Side-chain edits to a nanobody directed at a phage tail fiber protein

The target was the putative phage tail fiber protein S from Pseudomonadota, possibly a single domain of it: MPLTVDIKWREQYASSALNRKLAGVLDPGIYWGFAVAPGGGLNVRVFEGADPDYPVSVAVVERDGYSMTVRLDTDETVPILAPGTWHIVLEGSYIVGQDTSAALKAVPSPAPHHVVLAKVVVPEGAAAITTGMISAVGRSEAHPALHVARMVTMVTSLTESLIDARARLTNLERWAQAAGFDPATMY

The starting binder was a nanobody, numbered here sequentially along its chain: QVQLVESGGGLVQPGGSLRLSCAASGFTSSIDVMAWFRQAPGKEREGVSWLLTGSGKATYVDSVKDRFTISRHNANNTVYLQMNMLKPEDTAIYYCAAITFPRGRSYGGVEEYWGQGTQVTVSS

The predicted pose of the binder on its target:
């Protein structure tokens, strides 16, 4: 099975409660990988992550109040059965008491719960999908949750202020020593 | 210039073996996937095998599993397709492909490069 969902219904701790604890921390969308290329004929191929340090593709799917981490552990072929405009999507499903599932699909219109990987425009009479038919328009890239992004910004700003304050203090101590004052006794 | 050059094709009897090679040169960025495709007369070009160069993981279409092996030599940009237990239905022009994934936030899609192809004929 090329896709793995990292939450299961048979845990001692309720999966819905664990999922709610991550709300606002992990936005839905693609975190890395899920590249889409021609797969031969009227197929596309979706790839696992190419980075040797992160050799799987990772996305978060949000559906029906659940946030699911989905990994693509091996590349997979997705067929496109007709001419037209298609979207390659990642769809997740979590139903309490049942196994979780995820699927890669080609759909003409993405649903709100879909993570969009690529848009594929197939002309009438095309014998094969080419790279020119595939675009990243509408691709659902993940972003840090707003409060996480804000905290990173605040930490960066505080770090910069601290570095500046230390530099200024060091300069004052050098000036005091040059003027004959012992910095340890000035305060 | 980017180039992919296939070699190793030829005529072989059913049950025989061939090894195809594909030398890639002129790439300015890392190749993310090396792949083999084939096109039989009167048919659409189909994927055969894919090798993710970062992890070394290989995948195959069902019709060639356990008969074909994709590999590469020592982090260079040469990839091989070892084809064993060849059948007449494996007769095709075999193409090497290199796929580079976009880097950074601006995705223009993957880039795909093709060789000229090498003929494999399986007949008695």
């Amino acid at each position: 099975m090329p896709l793995t969902v990292d939450i299961k219904w048979r845990e001692q701790y309720a999966s819905s409660a664990l999922n709610r604890k991550l709300a606002g921390v992990l936005d839905p969308g693609i975190y890395w990988g899920f590249a889409v290329a021609p797969g031969g004929g009227l197929n596309v191929r979706v790839f696992e992550g190419a980075d040797p340090d992160y050799p799987v593709s990772v996305a978060v799917v949000e559906r029906d109040g659940y946030s699911m981490t989905v990994r693509l552990d091996t590349d997979e072929t997705v067929p496109i059965l007709a001419p037209g405009t298609w979207h390659i999507v990642l769809e997740g499903s979590y139903i309490v008491g049942q196994d979780t599932s995820a699927a890669l699909k080609a759909v003409p219109s993405p649903a709100p719960h879909h993570v969009v990987l690529a848009k594929v425009v197939v002309p009438e009479g095309a014998a094969a999908i080419t790279t020119g038919m595939i675009s990243a328009v509408g691709r659902s890239e993940a972003h840090p949750a707003l409060h996480v992004a804000r905290m990173v910004t605040m930490v960066t700003s505080l770090t910069e202020s601290l570095i500046d304050a230390r530099a200024r203090l060091t300069n004052l101590e050098r000036w005091a020593q040059a003027a004959g004052f012992d910095p340890a006794t000035m305060y | 210039q980017v180039q992919l050059v296939e070699s190793g094709g030829g005529l072989v009897q059913p049950g025989g073996s061939l090894r195809l090679s594909c030398a890639a040169s002129g790439f300015t960025s890392s190749i993310d996937v090396m792949a083999w495709f084939r096109q039989a007369p009167g048919k659409e070009r189909e994927g055969v095998s894919w090798l993710l160069t970062g992890s070394g993981k290989a995948t195959y279409v069902d019709s060639v599993k356990d008969r074909f092996t994709i590999s590469r030599h020592n982090a260079n940009n040469t990839v091989y397709l070892q084809m064993n237990m060849l059948k007449p239905e494996d007769t095709a022009i075999y193409y090497c492909a290199a796929i580079t994934f976009p880097r950074g936030r601006s995705y223009g899609g993957v880039e795909e490069y093709w060789g000229q192809g090498t003929q494999v004929t399986v007949s008695s």

All structures and binding outcomes described here were predicted by computation, and none was measured.

The first trial put leucine in place of Gly109, a CDR3 residue that had no steady contact with the target. The Leu109 form of the binder was predicted to grip the target more tightly, and it became the parent, the design against which subsequent edits were judged. The leucine packed against the target's Ser135 and Ala136, probably covering surface that glycine had left bare. The gain came even though a salt bridge between the binder's Lys57 and the target's Glu48 disappeared from this model.

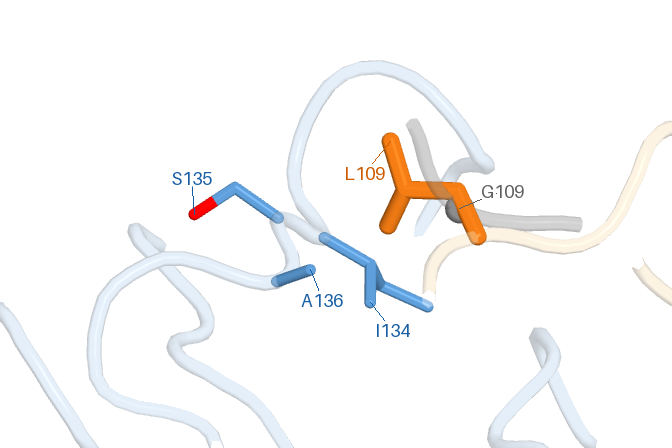
Leucine in place of Gly109 beside Ile134, Ser135 and Ala136, with the old residue in gray, the new one in orange and target residues in blue. The close-ups each come from a single predicted structure, whose polar contacts are dashed; a bond that most other predictions lack is treated as absent in the text.

The second trial placed isoleucine at CDR3 position 107, where tyrosine had only grazed the target's Tyr31, Arg139 and Glu141. When introduced into this binder, the edit had essentially no effect on predicted binding, and it was not kept. Isoleucine still brushed Arg139 and Glu141, suggesting that the aromatic ring had contributed little.

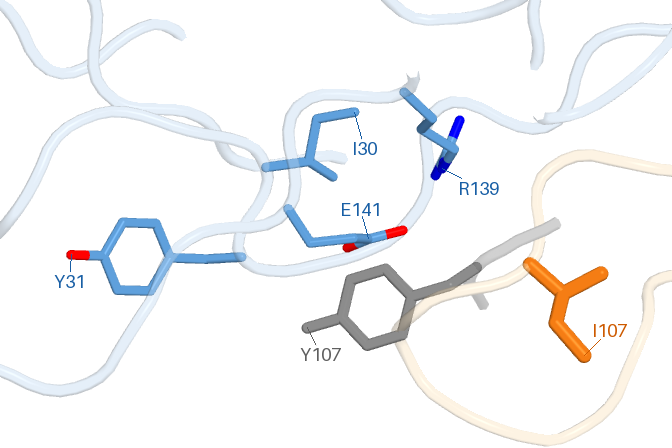
Isoleucine in place of Tyr107, with target residues Ile30, Tyr31, Arg139 and Glu141.

The third trial combined two CDR3 edits, valine in place of Ile99 and leucine in place of Arg105. Ile99 had packed against the target's Phe47, while Arg105 had only a glancing contact with its Ala142. Were this pair adopted, the prediction indicated, the target would be held more weakly, so the parent stood. Val99 no longer reached Phe47 and merely skimmed Ala37, and Leu105 found no steady partner. Shortening a hydrophobic side chain next to Phe47 was a plausible cause, although neither edit was tested alone.

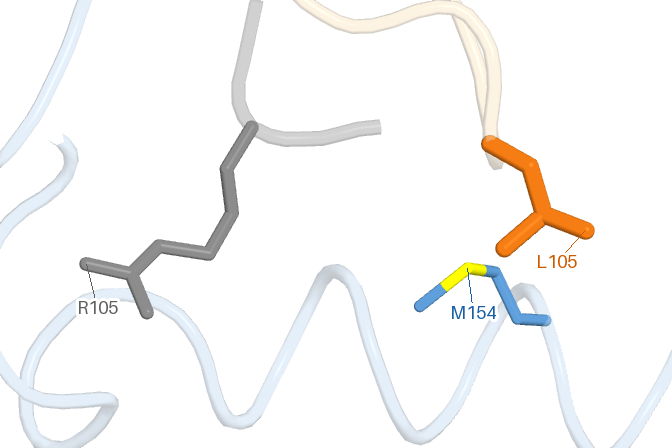
Leucine in place of Arg105, with the target's Met154 and the old binder superimposed on the new pose.

In the fourth trial, threonine stood in place of Ser106, a CDR3 residue in faint contact with the target's Arg139. The Thr106 form was predicted to grip about as tightly as the parent and was set aside. Threonine made a similarly faint contact with the target's Glu141, so its extra methyl group apparently found little to bury.

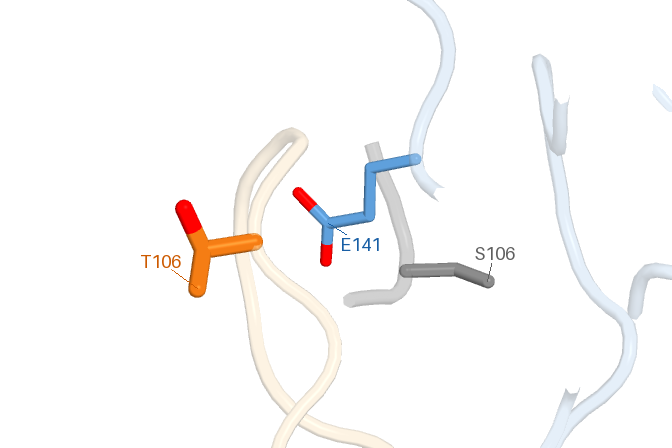
Threonine in place of Ser106, with the target's Glu141 and the old binder superimposed on the new pose.

The fifth trial introduced methionine in place of Glu112, which had rested from CDR3 against the target's Pro38 and hydrogen-bonded to its Thr131. This edit improved predicted binding and was carried forward. Methionine kept the Pro38 contact but gave up the hydrogen bond. A flexible, nonpolar side chain probably suited the proline ring better than a carboxylate, which is costly to withdraw from water.

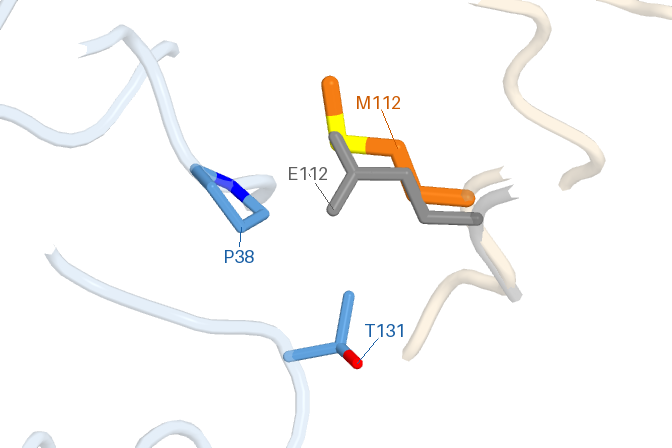
Methionine in place of Glu112, with target residues Pro38 and Thr131.

The sixth trial tested arginine in place of Lys57 in CDR2. In the current parent, the lysine formed a salt bridge with the target's Glu48 and a hydrogen bond to the backbone of its Asp73. With arginine adopted, the target was expected to be held about equally tightly, and lysine was retained. Arg57 preserved both interactions and also leaned on the target's Thr74, while the binder's Arg105 gained a hydrogen bond to the target's Ala142 backbone. Either long, basic side chain seemed adequate, and the added contacts brought no evident benefit.

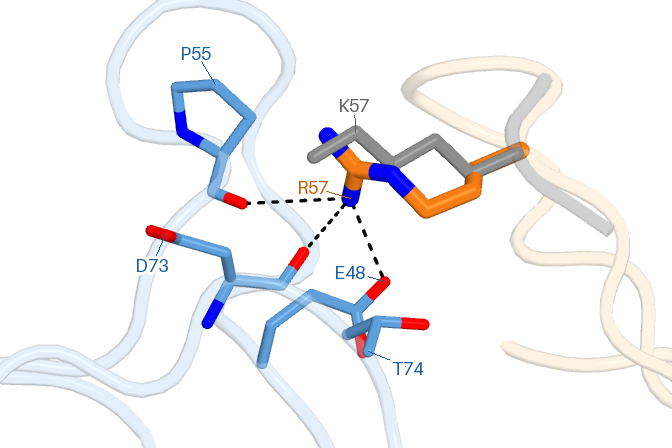
Arginine in place of Lys57, with target residues Glu48, Pro55, Asp73 and Thr74.

The seventh trial brought together aspartate in place of Val33, alanine in place of Phe101 and histidine in place of Leu109. On the target, Val33 of CDR1 had contacted Phe47, Phe101 of CDR3 had lain against Ala35, Phe47 and Ala50, and Leu109 had covered Ser135 and Ala136. This form was predicted to grip far less tightly and was discarded. It could not be placed reliably on the target, so no new contacts could be described. Each edit made a hydrophobic contact residue smaller or more polar, but their separate costs were unknown.

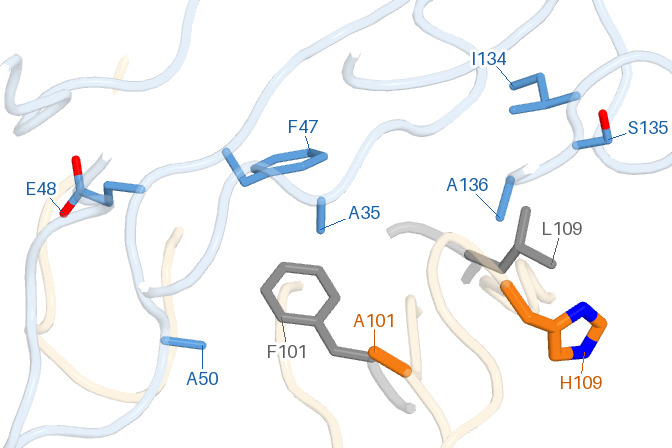
Alanine in place of Phe101 and histidine in place of Leu109, overlaid on the parent's pose, with target residues Ala35, Phe47, Glu48, Ala50, Ile134, Ser135 and Ala136.

The eighth trial changed only Phe101, putting valine in place of the residue that spanned the target's Ala35, Phe47 and Ala50. The edit severely impaired predicted binding and was rejected. Again no trustworthy binding arrangement emerged. Valine is hydrophobic but short and branched, so this patch probably needed the reach and flat face of a ring. Losing that ring might also have been enough to account for the preceding result.

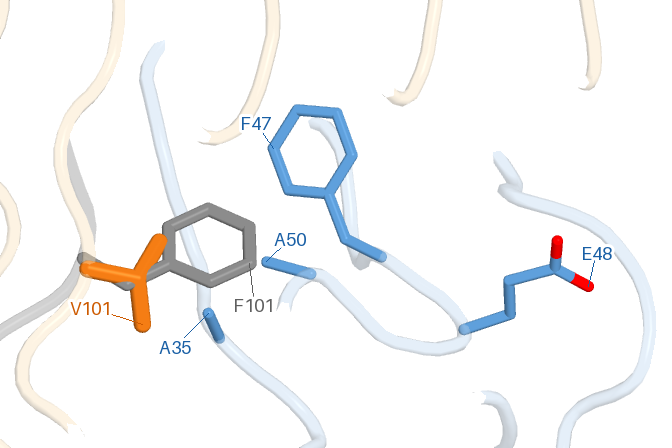
Valine in place of Phe101, with target residues Ala35, Phe47, Glu48 and Ala50.

The ninth trial set aspartate in place of Tyr107, whose contact in this parent was a backbone hydrogen bond with the target's Arg139. Had the edit been adopted, the modelled hold on the target would have been much the same, and the parent was left unchanged. Asp107 lightly touched the target's Ala136 and formed no salt bridge with Arg139. Since aromatic, aliphatic and acidic residues had fared alike, this side chain appeared to matter little.

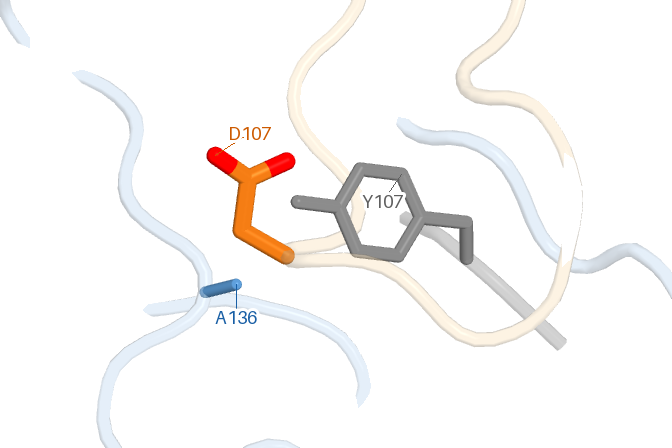
Aspartate in place of Tyr107, with the target's Ala136 and the old binder superimposed on the new pose.

The tenth trial put tyrosine in place of Asp32, a CDR1 residue lying against the target's Ala50. The Tyr32 form was predicted to grip less tightly and was not retained. Tyrosine reached both Ala50 and Phe47 of the target, but the binder's Phe101 lost its own contact with Phe47. The new ring may thus have displaced a more valuable one.

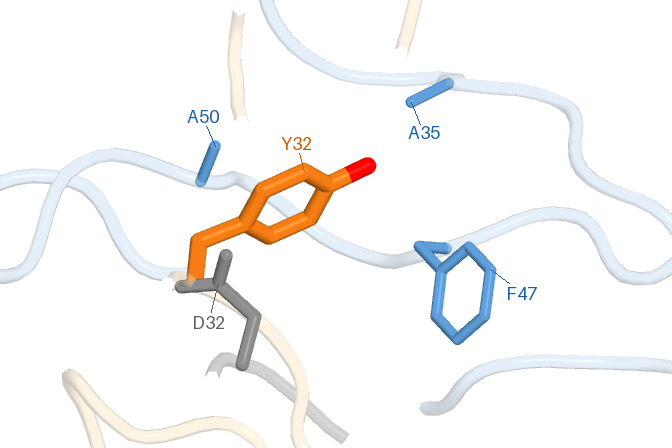
Tyrosine in place of Asp32, with target residues Ala35, Phe47 and Ala50.

In the eleventh trial, proline stood in place of the same Asp32, next to the target's Ala50. It impaired predicted binding, and aspartate stayed. Proline scarcely reached Ala50, and in CDR2 Thr59 lost its hydrogen bond and packing with the target's Asp75, although Lys57 gained packing against the target's Glu48. Proline's constrained backbone may have shifted how the loops sat. Both replacements of Asp32 therefore seemed to act by disturbing other binder residues.

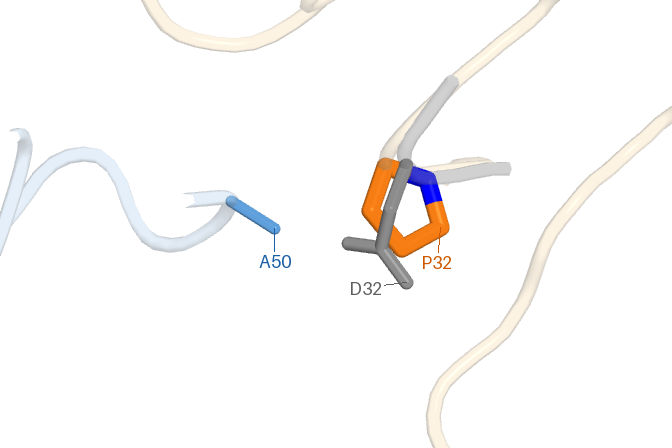
Proline in place of Asp32, with the target's Ala50.

The twelfth trial examined tyrosine in place of Phe101, the ring packed against the target's Ala35, Phe47 and Ala50. With this edit the target was expected to be held more weakly, so phenylalanine remained. Tyr101 kept both alanine contacts and hydrogen-bonded to the backbone of the target's Glu48, but it no longer packed against Phe47. Satisfying the hydroxyl group may have drawn the ring out of position. The predicted loss was milder than with valine, consistent with a preference for an aromatic residue.

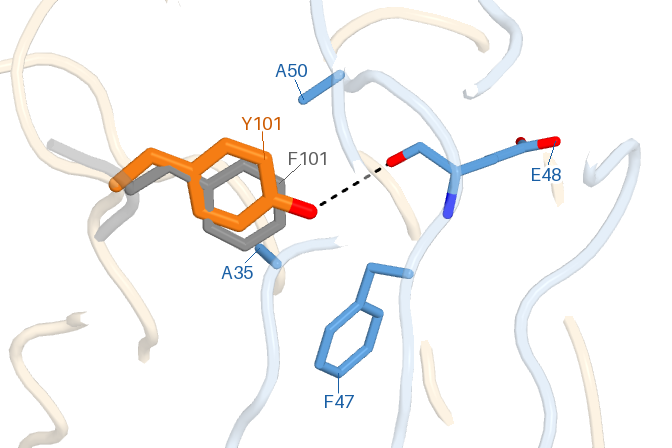
Tyrosine in place of Phe101, with target residues Ala35, Phe47, Glu48 and Ala50.

The thirteenth trial combined threonine in place of Val33, lysine in place of Leu52 and glycine in place of Arg105. Val33 had touched the target's Phe47, Leu52 of CDR2 had touched both Phe47 and Glu48, and Arg105 had no steady partner. This form was predicted to grip far less tightly and was dropped. Thr33 still met Phe47, Gly105 made no steady contact, and Lys52 lay along the target's Glu48 and Asp75, forming a salt bridge with the latter. However, the binder's residue 52 and Trp50 both lost Phe47, and its Thr59 lost Asp75. Poorer coverage of Phe47 may have outweighed the new charge pair, though no single edit could be blamed.

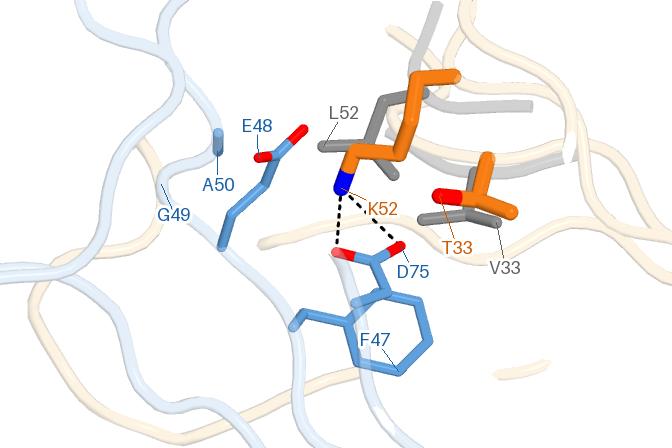
Lysine in place of Leu52 and threonine in place of Val33, with target residues Phe47, Glu48, Gly49, Ala50 and Asp75.

The fourteenth trial altered CDR2 with arginine in place of Leu52, glutamate in place of Lys57 and tryptophan in place of Thr59. On the target, Leu52 had contacted Phe47 and Glu48, Lys57 had bonded to Glu48 and the Asp73 backbone, and Thr59 had hydrogen-bonded to Arg45 and Asp75. Together the edits greatly impaired predicted binding, and none was kept. The variant yielded no dependable pose. Glutamate would have brought negative charge toward an acidic surface, and tryptophan would have crowded a site occupied by a small hydrogen-bonding residue, but the trial could not separate these possibilities or judge the arginine.

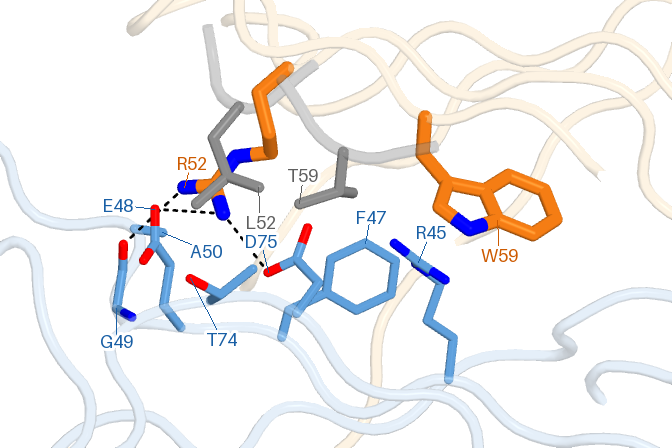
Arginine in place of Leu52 and tryptophan in place of Thr59, with target residues Arg45, Phe47, Glu48, Gly49, Ala50, Thr74 and Asp75.

The fifteenth trial paired valine in place of Leu52, which contacted the target's Phe47 and Glu48, with isoleucine in place of Thr100, a CDR3 residue without steady target contact. With both adopted, the target was expected to be held more tightly, and this variant became the parent. Val52 kept both contacts and added the target's Ala50. Nearby, the binder's Gly54 formed a backbone-to-backbone hydrogen bond with Ala50, and its Ser55 bonded to Glu48. The smaller side chain may have let CDR2 settle closer, although an indirect contribution from Ile100, which also stayed off the target, could not be excluded.

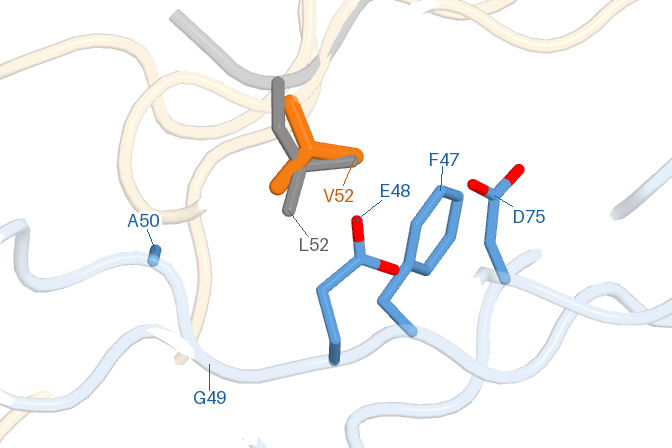
Valine in place of Leu52, with target residues Phe47, Glu48, Gly49, Ala50 and Asp75.

The sixteenth trial introduced arginine in place of Val52, leucine in place of Pro102 and glycine in place of Tyr107. Val52 had packed against the target's Phe47, Glu48 and Ala50, Pro102 in CDR3 had no steady contact, and Tyr107 in this parent rested on the target's Ala136. This form was predicted to grip more tightly, and all three edits were kept. Arg52 formed salt bridges with the target's Glu48 and Asp75 while still packing against Phe47, which lysine had not done. Leu102 had no steady partner, and Gly107 made a backbone hydrogen bond with the target's Arg139. The binder's Gly108 gained a backbone-to-backbone bond with the target's Val36, and Leu109 gained packing against Ile134 and Ala136, whereas the Asp32 contact and the recent Gly54 and Ser55 bonds were lost. Charge pairing in CDR2 and a reseated CDR3 were both plausible causes. Arg52 had also been present in the fourteenth trial, so its value probably depended on the accompanying residues.

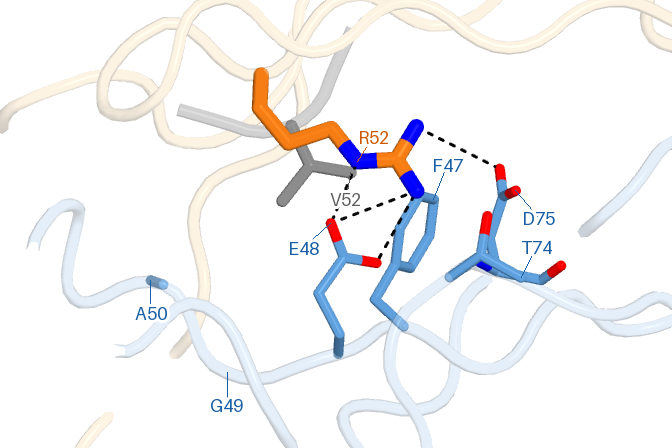
Arginine in place of Val52, with target residues Phe47, Glu48, Gly49, Ala50, Thr74 and Asp75.

This variant was the best overall, with a confidently modelled interface and predicted binding far stronger than that of the starting binder. It carried Arg52, Ile100, Leu102, Gly107, Leu109 and Met112, and its sequence was: QVQLVESGGGLVQPGGSLRLSCAASGFTSSIDVMAWFRQAPGKEREGVSWLRTGSGKATYVDSVKDRFTISRHNANNTVYLQMNMLKPEDTAIYYCAAIIFLRGRSGGLVEMYWGQGTQVTVSS

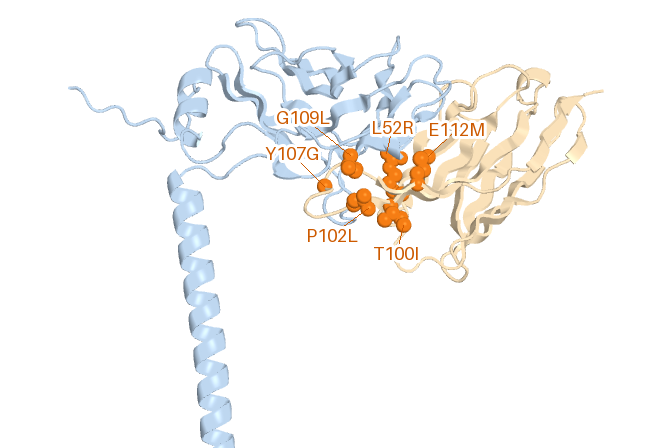
The final complex, with the target in pale blue, the binder in pale orange and the side chains that differ from the start as orange spheres.

Taken together, the predictions favored a binder that surrounded the target's Phe47 with nonpolar surface, supplied by Val33, Trp50, Ile99 and Phe101, with phenylalanine preferred at 101. They also favored hydrophobic side chains at binder position 109, against the target's Ile134 to Ala136, and at 112, against its Pro38, each supported by a single edit. The acidic region around the target's Glu48, Asp73 and Asp75 was best met by lysine or arginine at 57, threonine at 59 and, in the final combination, an arginine at 52 that also reached Phe47. The framework residues Phe37, Glu44 and Arg45 of the binder contacted the target's Gly39 to Gly41 but were never varied, while positions 106 and 107 tolerated the replacements tried.

The predictions argued against shrinking Phe101 or adding a hydroxyl to it, and against tyrosine or proline at 32. Less directly, because they came in combinations, they disfavored a shorter residue at 99, polar residues at 33 and 109, lysine at 52, an acid at 57 and bulk at 59. Above all, new hydrogen bonds or salt bridges did not improve predicted binding when they came with a loss of packing against the target's Phe47.